Engineer: How does a binder grip exposed strand edges and greasy methionine and aromatic side chains while accommodating the charges beside them? That is the problem at this site on a fimbrial biogenesis chaperone from Arsenophonus.

The target sequence is: MINVSQPILYRFSTFLFLTLIMFLPTAKSANHVMLWPMDPVLTAKDNATEFWIENKGSEPTTMQIRVISWQQVDGKDRYSNQQVVVASPPFMRIEPGQKQLIRLIKQAPVPAGKEVAYRLLADEILTAENLALPKFGLNMQMRFSLPLFVYGEGVNYIRNSGNPIQLDQKYLVGS

The starting minibinder is: MTPEEEARLRALAEEVLEENAEMFKENLRRSNRRSFHPEETMYVPDGGDEVILTIKARIVRKPDGSIVVEMLGFEVEREKR

Predicted complex (target, then binder):
Amino acid sequence: MINVSQPILYRFSTFLFLTLIMFLPTAKSANHVMLWPMDPVLTAKDNATEFWIENKGSEPTTMQIRVISWQQVDGKDRYSNQQVVVASPPFMRIEPGQKQLIRLIKQAPVPAGKEVAYRLLADEILTAENLALPKFGLNMQMRFSLPLFVYGEGVNYIRNSGNPIQLDQKYLVGS
Amino acid sequence: MTPEEEARLRALAEEVLEENAEMFKENLRRSNRRSFHPEETMYVPDGGDEVILTIKARIVRKPDGSIVVEMLGFEVEREKR
């Protein structure tokens, strides 16, 4: 079984890609954040929950955090402004190697027996420093969009608290 | 959008997803969920316009215990800035 066009193209592309990775690992991670948890939750008893951003990159990162309402209508996502959950602080600069806590604060309960969906938006804000060192040769702004669920009274939810053998407890969202 | 533009945008999307792959895997390792479906949006200036590239991903724990990151697709919009 011989694919003449595939072996030549794959050998060149594979070799170049492998060489590039070995020579430029730090360039690919220059603006690198770690976010957790990916699925924050506010139960009926919670007044707030924690969300963390760590700057794993080599340059300062400026972030804006917002929460918007999320609904699915006819299989399509619909978003709108809302006042039930706020992020504090909503804006921050995070130095390389530093972590920032954001509190997701419930301003009002949601209806009993209900699960209400939101999107947590973490936007990377371009600064003069970022424009001088563009990512992938581009001046681009990144956004991470994560689900955020809020539960009313009477909904029995057990917070996810898994602890793999090799993980530090400080990276887990406790319950 | 031309096939050449689509190929370049797909390559960018793959690089961005790969850069964040270990973050997504680590989040799943710390969780007892089977999967996450994060979305990443890039706002890329292009002259007087802005290219909006949204990557939809799935991070899933396979039955053998391994964790894989999949790009389910990407969407492209162009808006005048």

Analyst: Every structure and effect here is a computed prediction, not a measurement. The binder's first helix lies against target F136, F144 and M38, while its first strand pairs with the target strand spanning Q141 to S145.

Engineer: The first trial is F36L, in a binder loop where F36 rests on target M38. Is that a gain, a loss or neutral for binding?

Analyst: A large predicted loss. The variant has no reliable docked position, so its contacts cannot explain why.

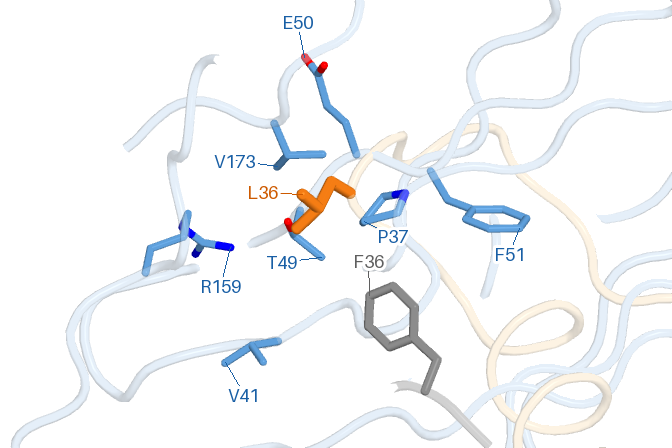
F36L laid onto the earlier pose near target P37, F51 and R159, with the old side chain gray, the new orange and target residues blue, as throughout. Throughout, dashed lines are the polar contacts of just the one model drawn; only those that persist from model to model count as bonds in the text.

Engineer: Binder I55, on the second strand, makes no lasting target contact. What does I55V do to affinity?

Analyst: It raises predicted affinity and gives us the current lead. Valine also stays off the target, but binder L12 gains target M140 and binder E19 gains target H32. A smaller side chain may let the helix settle differently.

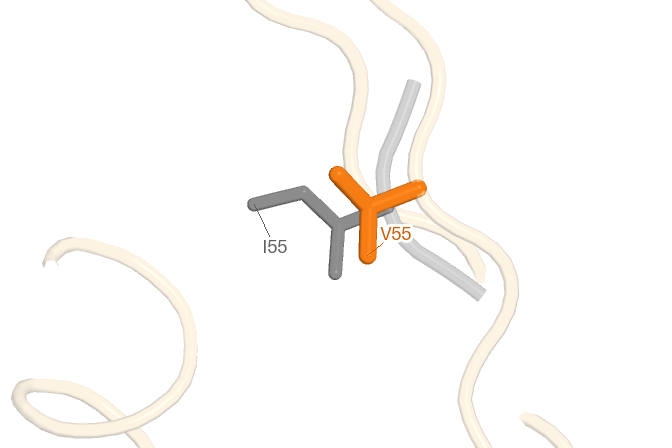
I55V, with no target residue close enough to draw.

Engineer: Binder loop residue S31 grazes target D39. Could S31V boost binding?

Analyst: No, predicted binding falls sharply, with no dependable pose. Valine may be a poor neighbor for a carboxylate, since it lacks serine's hydroxyl.

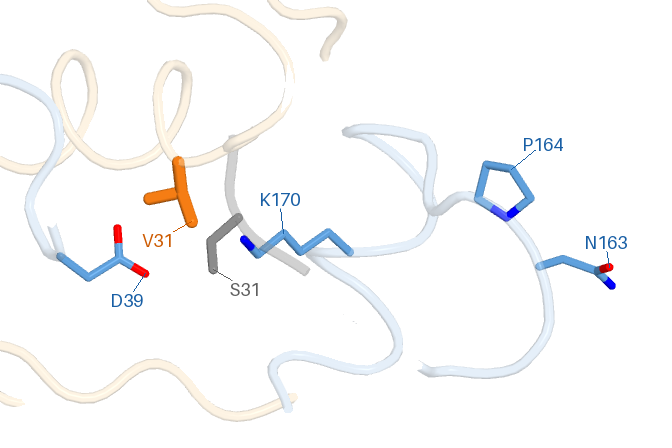
S31V near target D39, N163 and P164.

Engineer: Binder E39 pairs backbones with target S145 and sits near the like-charged target D77. Where does E39D stand against the current lead?

Analyst: Far behind in predicted binding, and its placement is uncertain. Aspartate keeps the charge, so reach or strand preference may matter here.

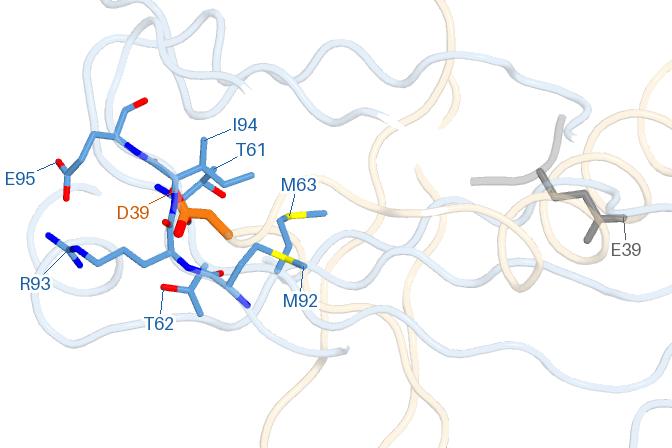
E39D laid onto the earlier pose, near target T62, M92 and R93.

Engineer: Binder strand residue E40 lies against target M142 and F144. True or false: E40V costs some binding.

Analyst: False; predicted binding improves, and E40V joins I55V in the current lead. Valine keeps only F144, while binder N32 gains a hydrogen bond to the target S161 backbone. A nonpolar, strand-favoring residue probably suits this greasy patch better than a charge.

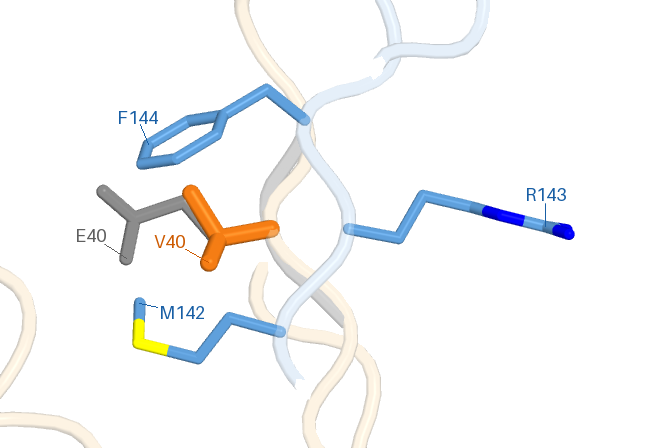
E40V beside target M142, R143 and F144.

Engineer: Binder helix residue N20 also touches target F144. How would you label N20T?

Analyst: A predicted loss. Threonine only brushes target M142, and the pose shifts, pulling binder M23 off target M34, L35 and M38. New contacts with target H32, V33 and M34 apparently do not compensate.

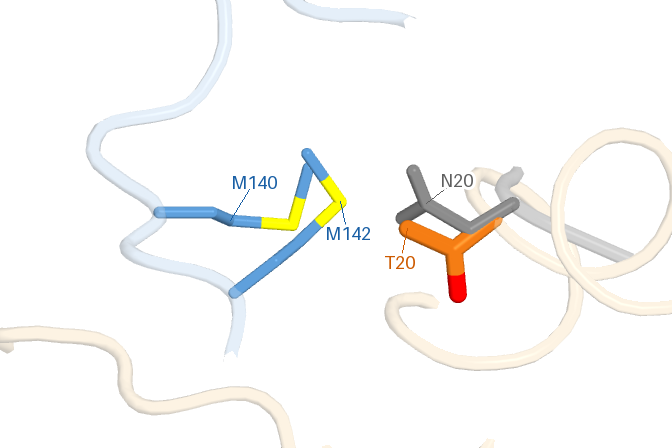
N20T near target M140 and M142, with the old binder laid onto the new pose.

Engineer: And what does N20R do to affinity, in place of that same F144 contact?

Analyst: It lowers predicted affinity. Arginine meets target H32 instead, binder E19 leaves target F136, and binder N32 and Y43 lose hydrogen bonds. Both replacements give up F144, which may be their shared weakness.

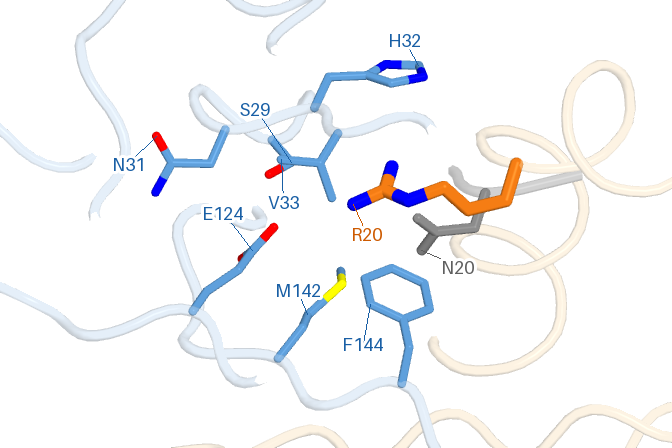
N20R among target H32, M142 and F144.

Engineer: Binder V16 sits against target F136. Could V16I strengthen binding?

Analyst: No, the prediction is much weaker binding. Isoleucine leaves F136 and just skims target M142. The pose shifts, with binder Y43 gaining packing against target R143 but binder N32 losing target S161. Perhaps the extra carbon does not fit.

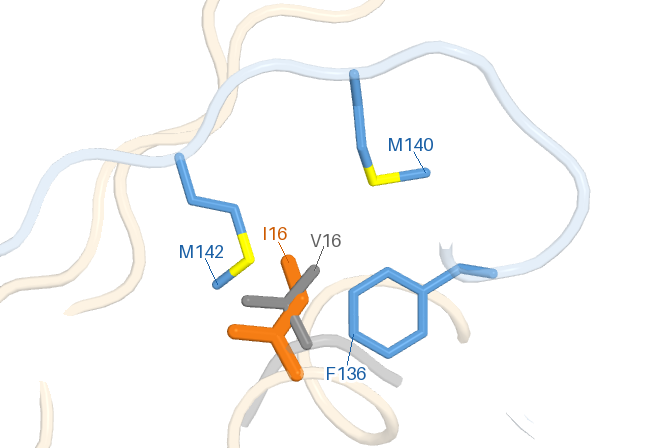
V16I near target F136, M140 and M142.

Engineer: In the current lead, binder F36 touches target M38 and D39. Where does F36L stand on this background?

Analyst: Far ahead in predicted binding, so it is carried forward. Leucine keeps only D39, but binder S31 now hydrogen-bonds to D39, and binder P38 and P45 reach target M38 and M140, respectively. Binder N32 loses target S161. The smaller residue may let the loop reseat. Its opposite effect earlier suggests dependence on I55V, E40V or both.

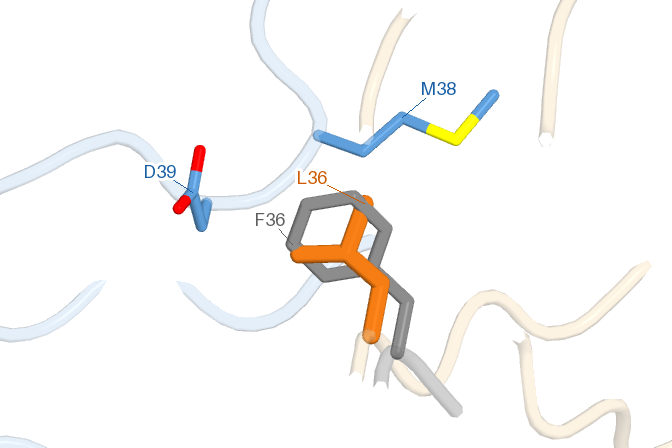
F36L beside target M38 and D39.

Engineer: Binder Y43 pairs backbones with target Q141, lies against it, and hydrogen-bonds to target R143. True or false: Y43M costs binding.

Analyst: True, the predicted loss is large. Methionine keeps the pairing and touches both residues, but the R143 hydrogen bond goes, and binder P45 leaves target N139 and M140. Tyrosine's ring and hydroxyl probably steady this end of the strand.

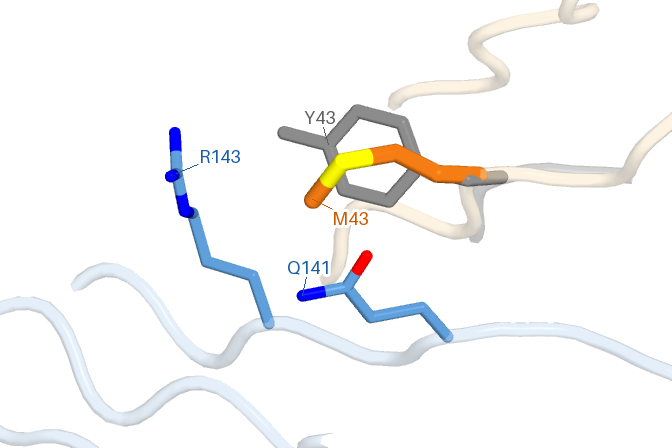
Y43M beside target Q141 and R143.

Engineer: Back to binder N20, still against target F144. Is N20H a gain, a loss or neutral?

Analyst: Neutral in the prediction, so N20 stays. Histidine keeps F144 and adds target M142, supporting the idea that holding F144 matters.

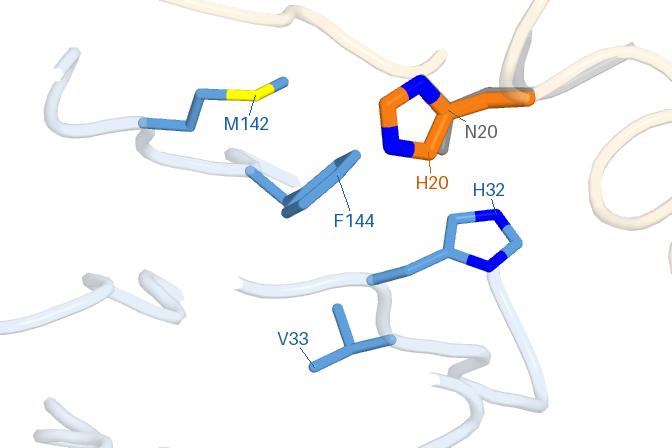
N20H near target H32, M142 and F144, with the old binder laid onto the new pose.

Engineer: Binder N27 hydrogen-bonds to the backbone of target L35 and M38 and nestles against target W36 and M38. What does N27E do to affinity?

Analyst: It lowers predicted affinity greatly. The packing survives, but both hydrogen bonds vanish. Binder E26 also loses target M34, and binder E39 loses the salt bridge it has in the current lead with target R119. Asparagine's amide can donate and accept hydrogen bonds; the longer glutamate only accepts, which likely mismatches this backbone.

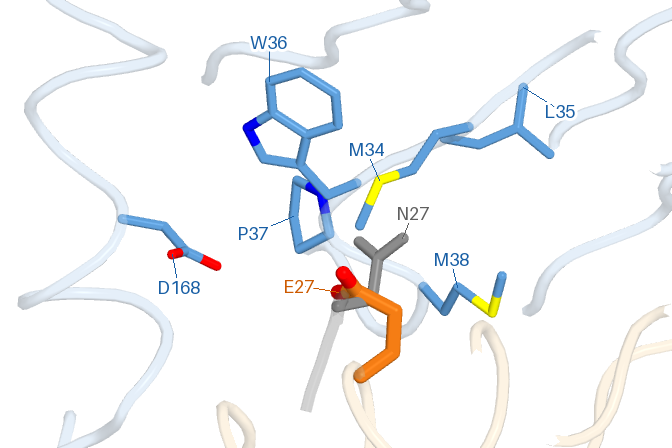
N27E near target L35, W36 and M38.

Engineer: Binder E26 leans on target M34. Could E26S boost binding?

Analyst: No, predicted binding stays level, and E26 is kept. Serine makes no persistent contact, so that one seems dispensable.

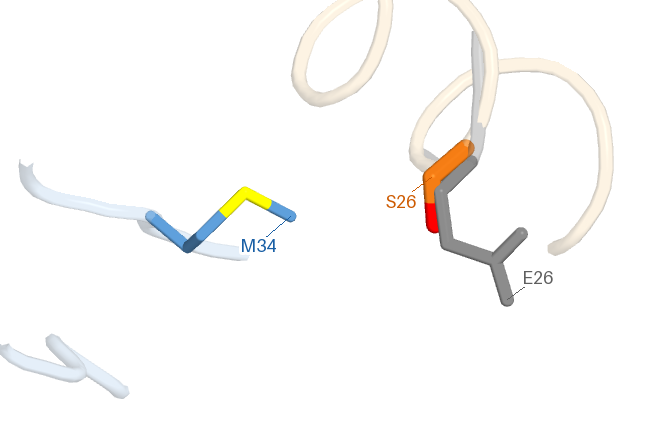
E26S beside target M34.

Engineer: Binder helix residue R30 rests on target W36. Where does R30K stand against the current lead?

Analyst: About level in predicted binding. Lysine lets go of W36, suggesting that this contact contributes little.

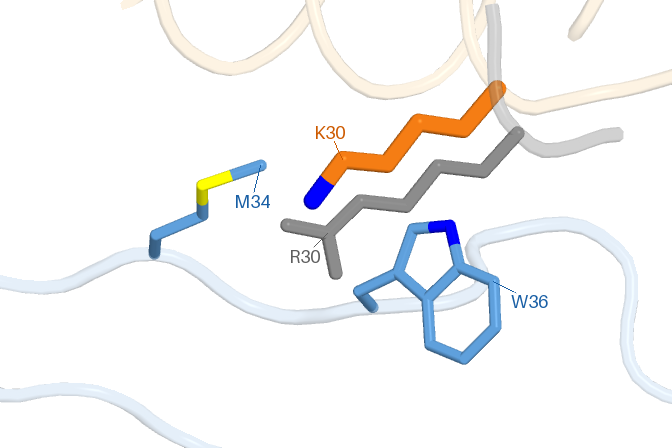
R30K near target M34 and W36.

Engineer: True or false: R30I, replacing that same arginine on W36, costs binding.

Analyst: False; predicted binding is retained. Isoleucine still touches W36, so the charge seems unnecessary too. Neither replacement is adopted.

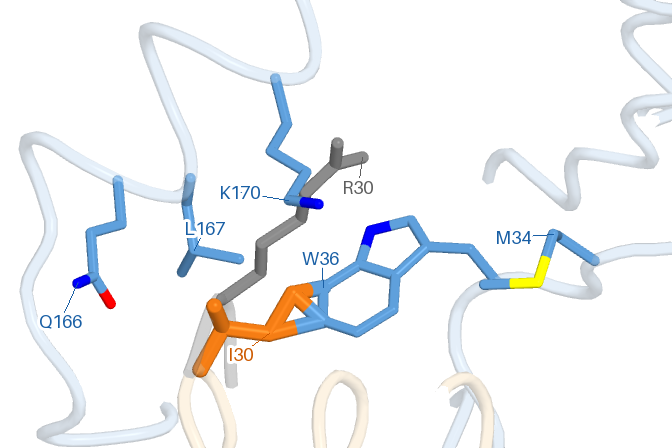
R30I near target M34, W36 and L167.

Engineer: Binder E50, on the second strand, has no regular target partner. How would you label E50L?

Analyst: Predicted neutral, and not carried forward. Leucine finds no partner either, which probably explains the indifference, although binder P45 loses target M140.

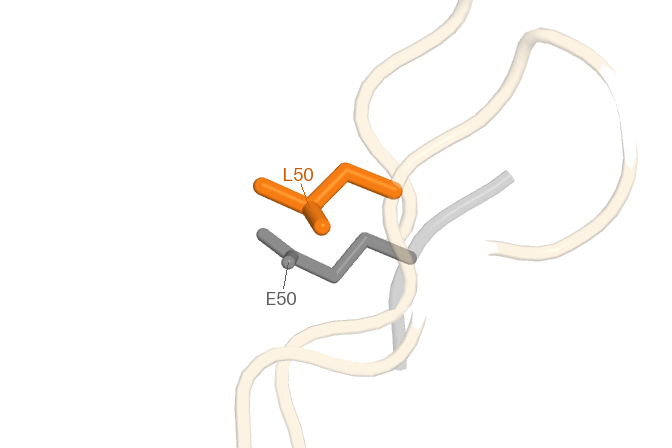
E50L, with no target residue close enough to draw.

Engineer: Binder loop residue H37 lightly touches target R119, P147 and N163. What does H37E do to affinity?

Analyst: Predicted affinity holds steady, so H37 remains. Glutamate only grazes R119 and P147, and binder L12 loses target L138. A charge merely near an arginine apparently earns little.

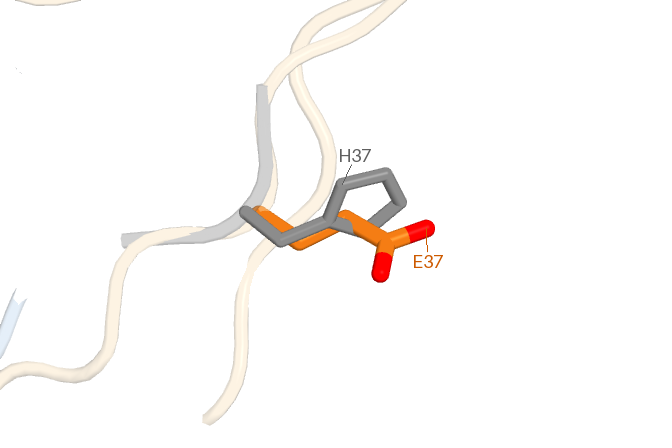
H37E with the old binder laid onto the new pose and no target residue close enough to draw.

Engineer: Binder E39 now has its R119 salt bridge, along with the S145 pairing and nearby target D77. Could E39A improve binding?

Analyst: No, predicted binding drops steeply. Alanine keeps the backbone pairing and removes the like-charge encounter, but the salt bridge disappears and the pose shifts. Together with E39D, this suggests that glutamate's length and charge both matter.

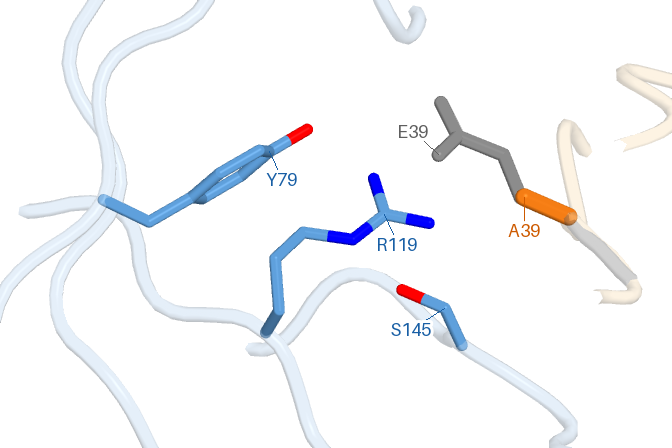
E39A near target Y79, R119 and S145.

Engineer: Which design comes out best overall?

Analyst: The one carrying F36L/E40V/I55V, with a confidently modelled interface and predicted binding far above the start.

Its sequence is: MTPEEEARLRALAEEVLEENAEMFKENLRRSNRRSLHPEVTMYVPDGGDEVILTVKARIVRKPDGSIVVEMLGFEVEREKR

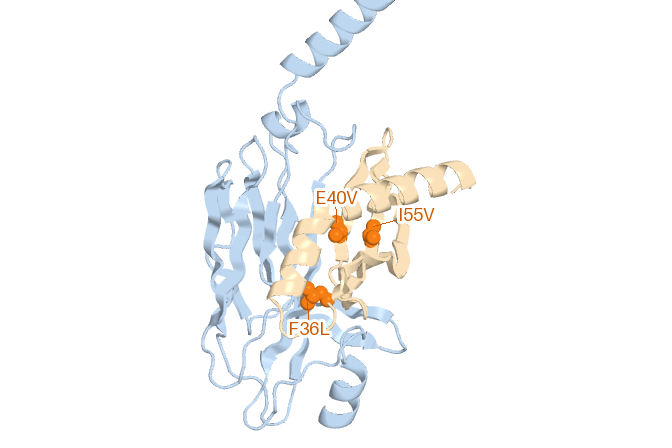
The final complex, with the target pale blue, the binder pale orange and side chains that differ from the start as orange spheres.

Engineer: So what does this target want from a binder?

Analyst: The predictions favor a strand paired with target Q141, R143 and S145. On that binder strand, they favor glutamate at 39 reaching target R119, valine at 40 against target F144, and tyrosine at 43 bonding to target R143.

Along the binder helix, they favor compact V16 on target F136, asparagine or histidine at 20 touching F144, and N27's amide meeting the target backbone. Binder L12 and M23 supply nonpolar packing, though neither is varied here. In the binder loop, S31's hydroxyl suits target D39, and leucine at 36 is favored only on the background carrying V40 and V55.

Binder positions 26, 30, 37 and 50 tolerate the replacements tried. The changes to avoid are added bulk at 16, losing F144 from position 20, shortening E39, and giving up the hydrogen-bonding side chains at 27, 31 or 43.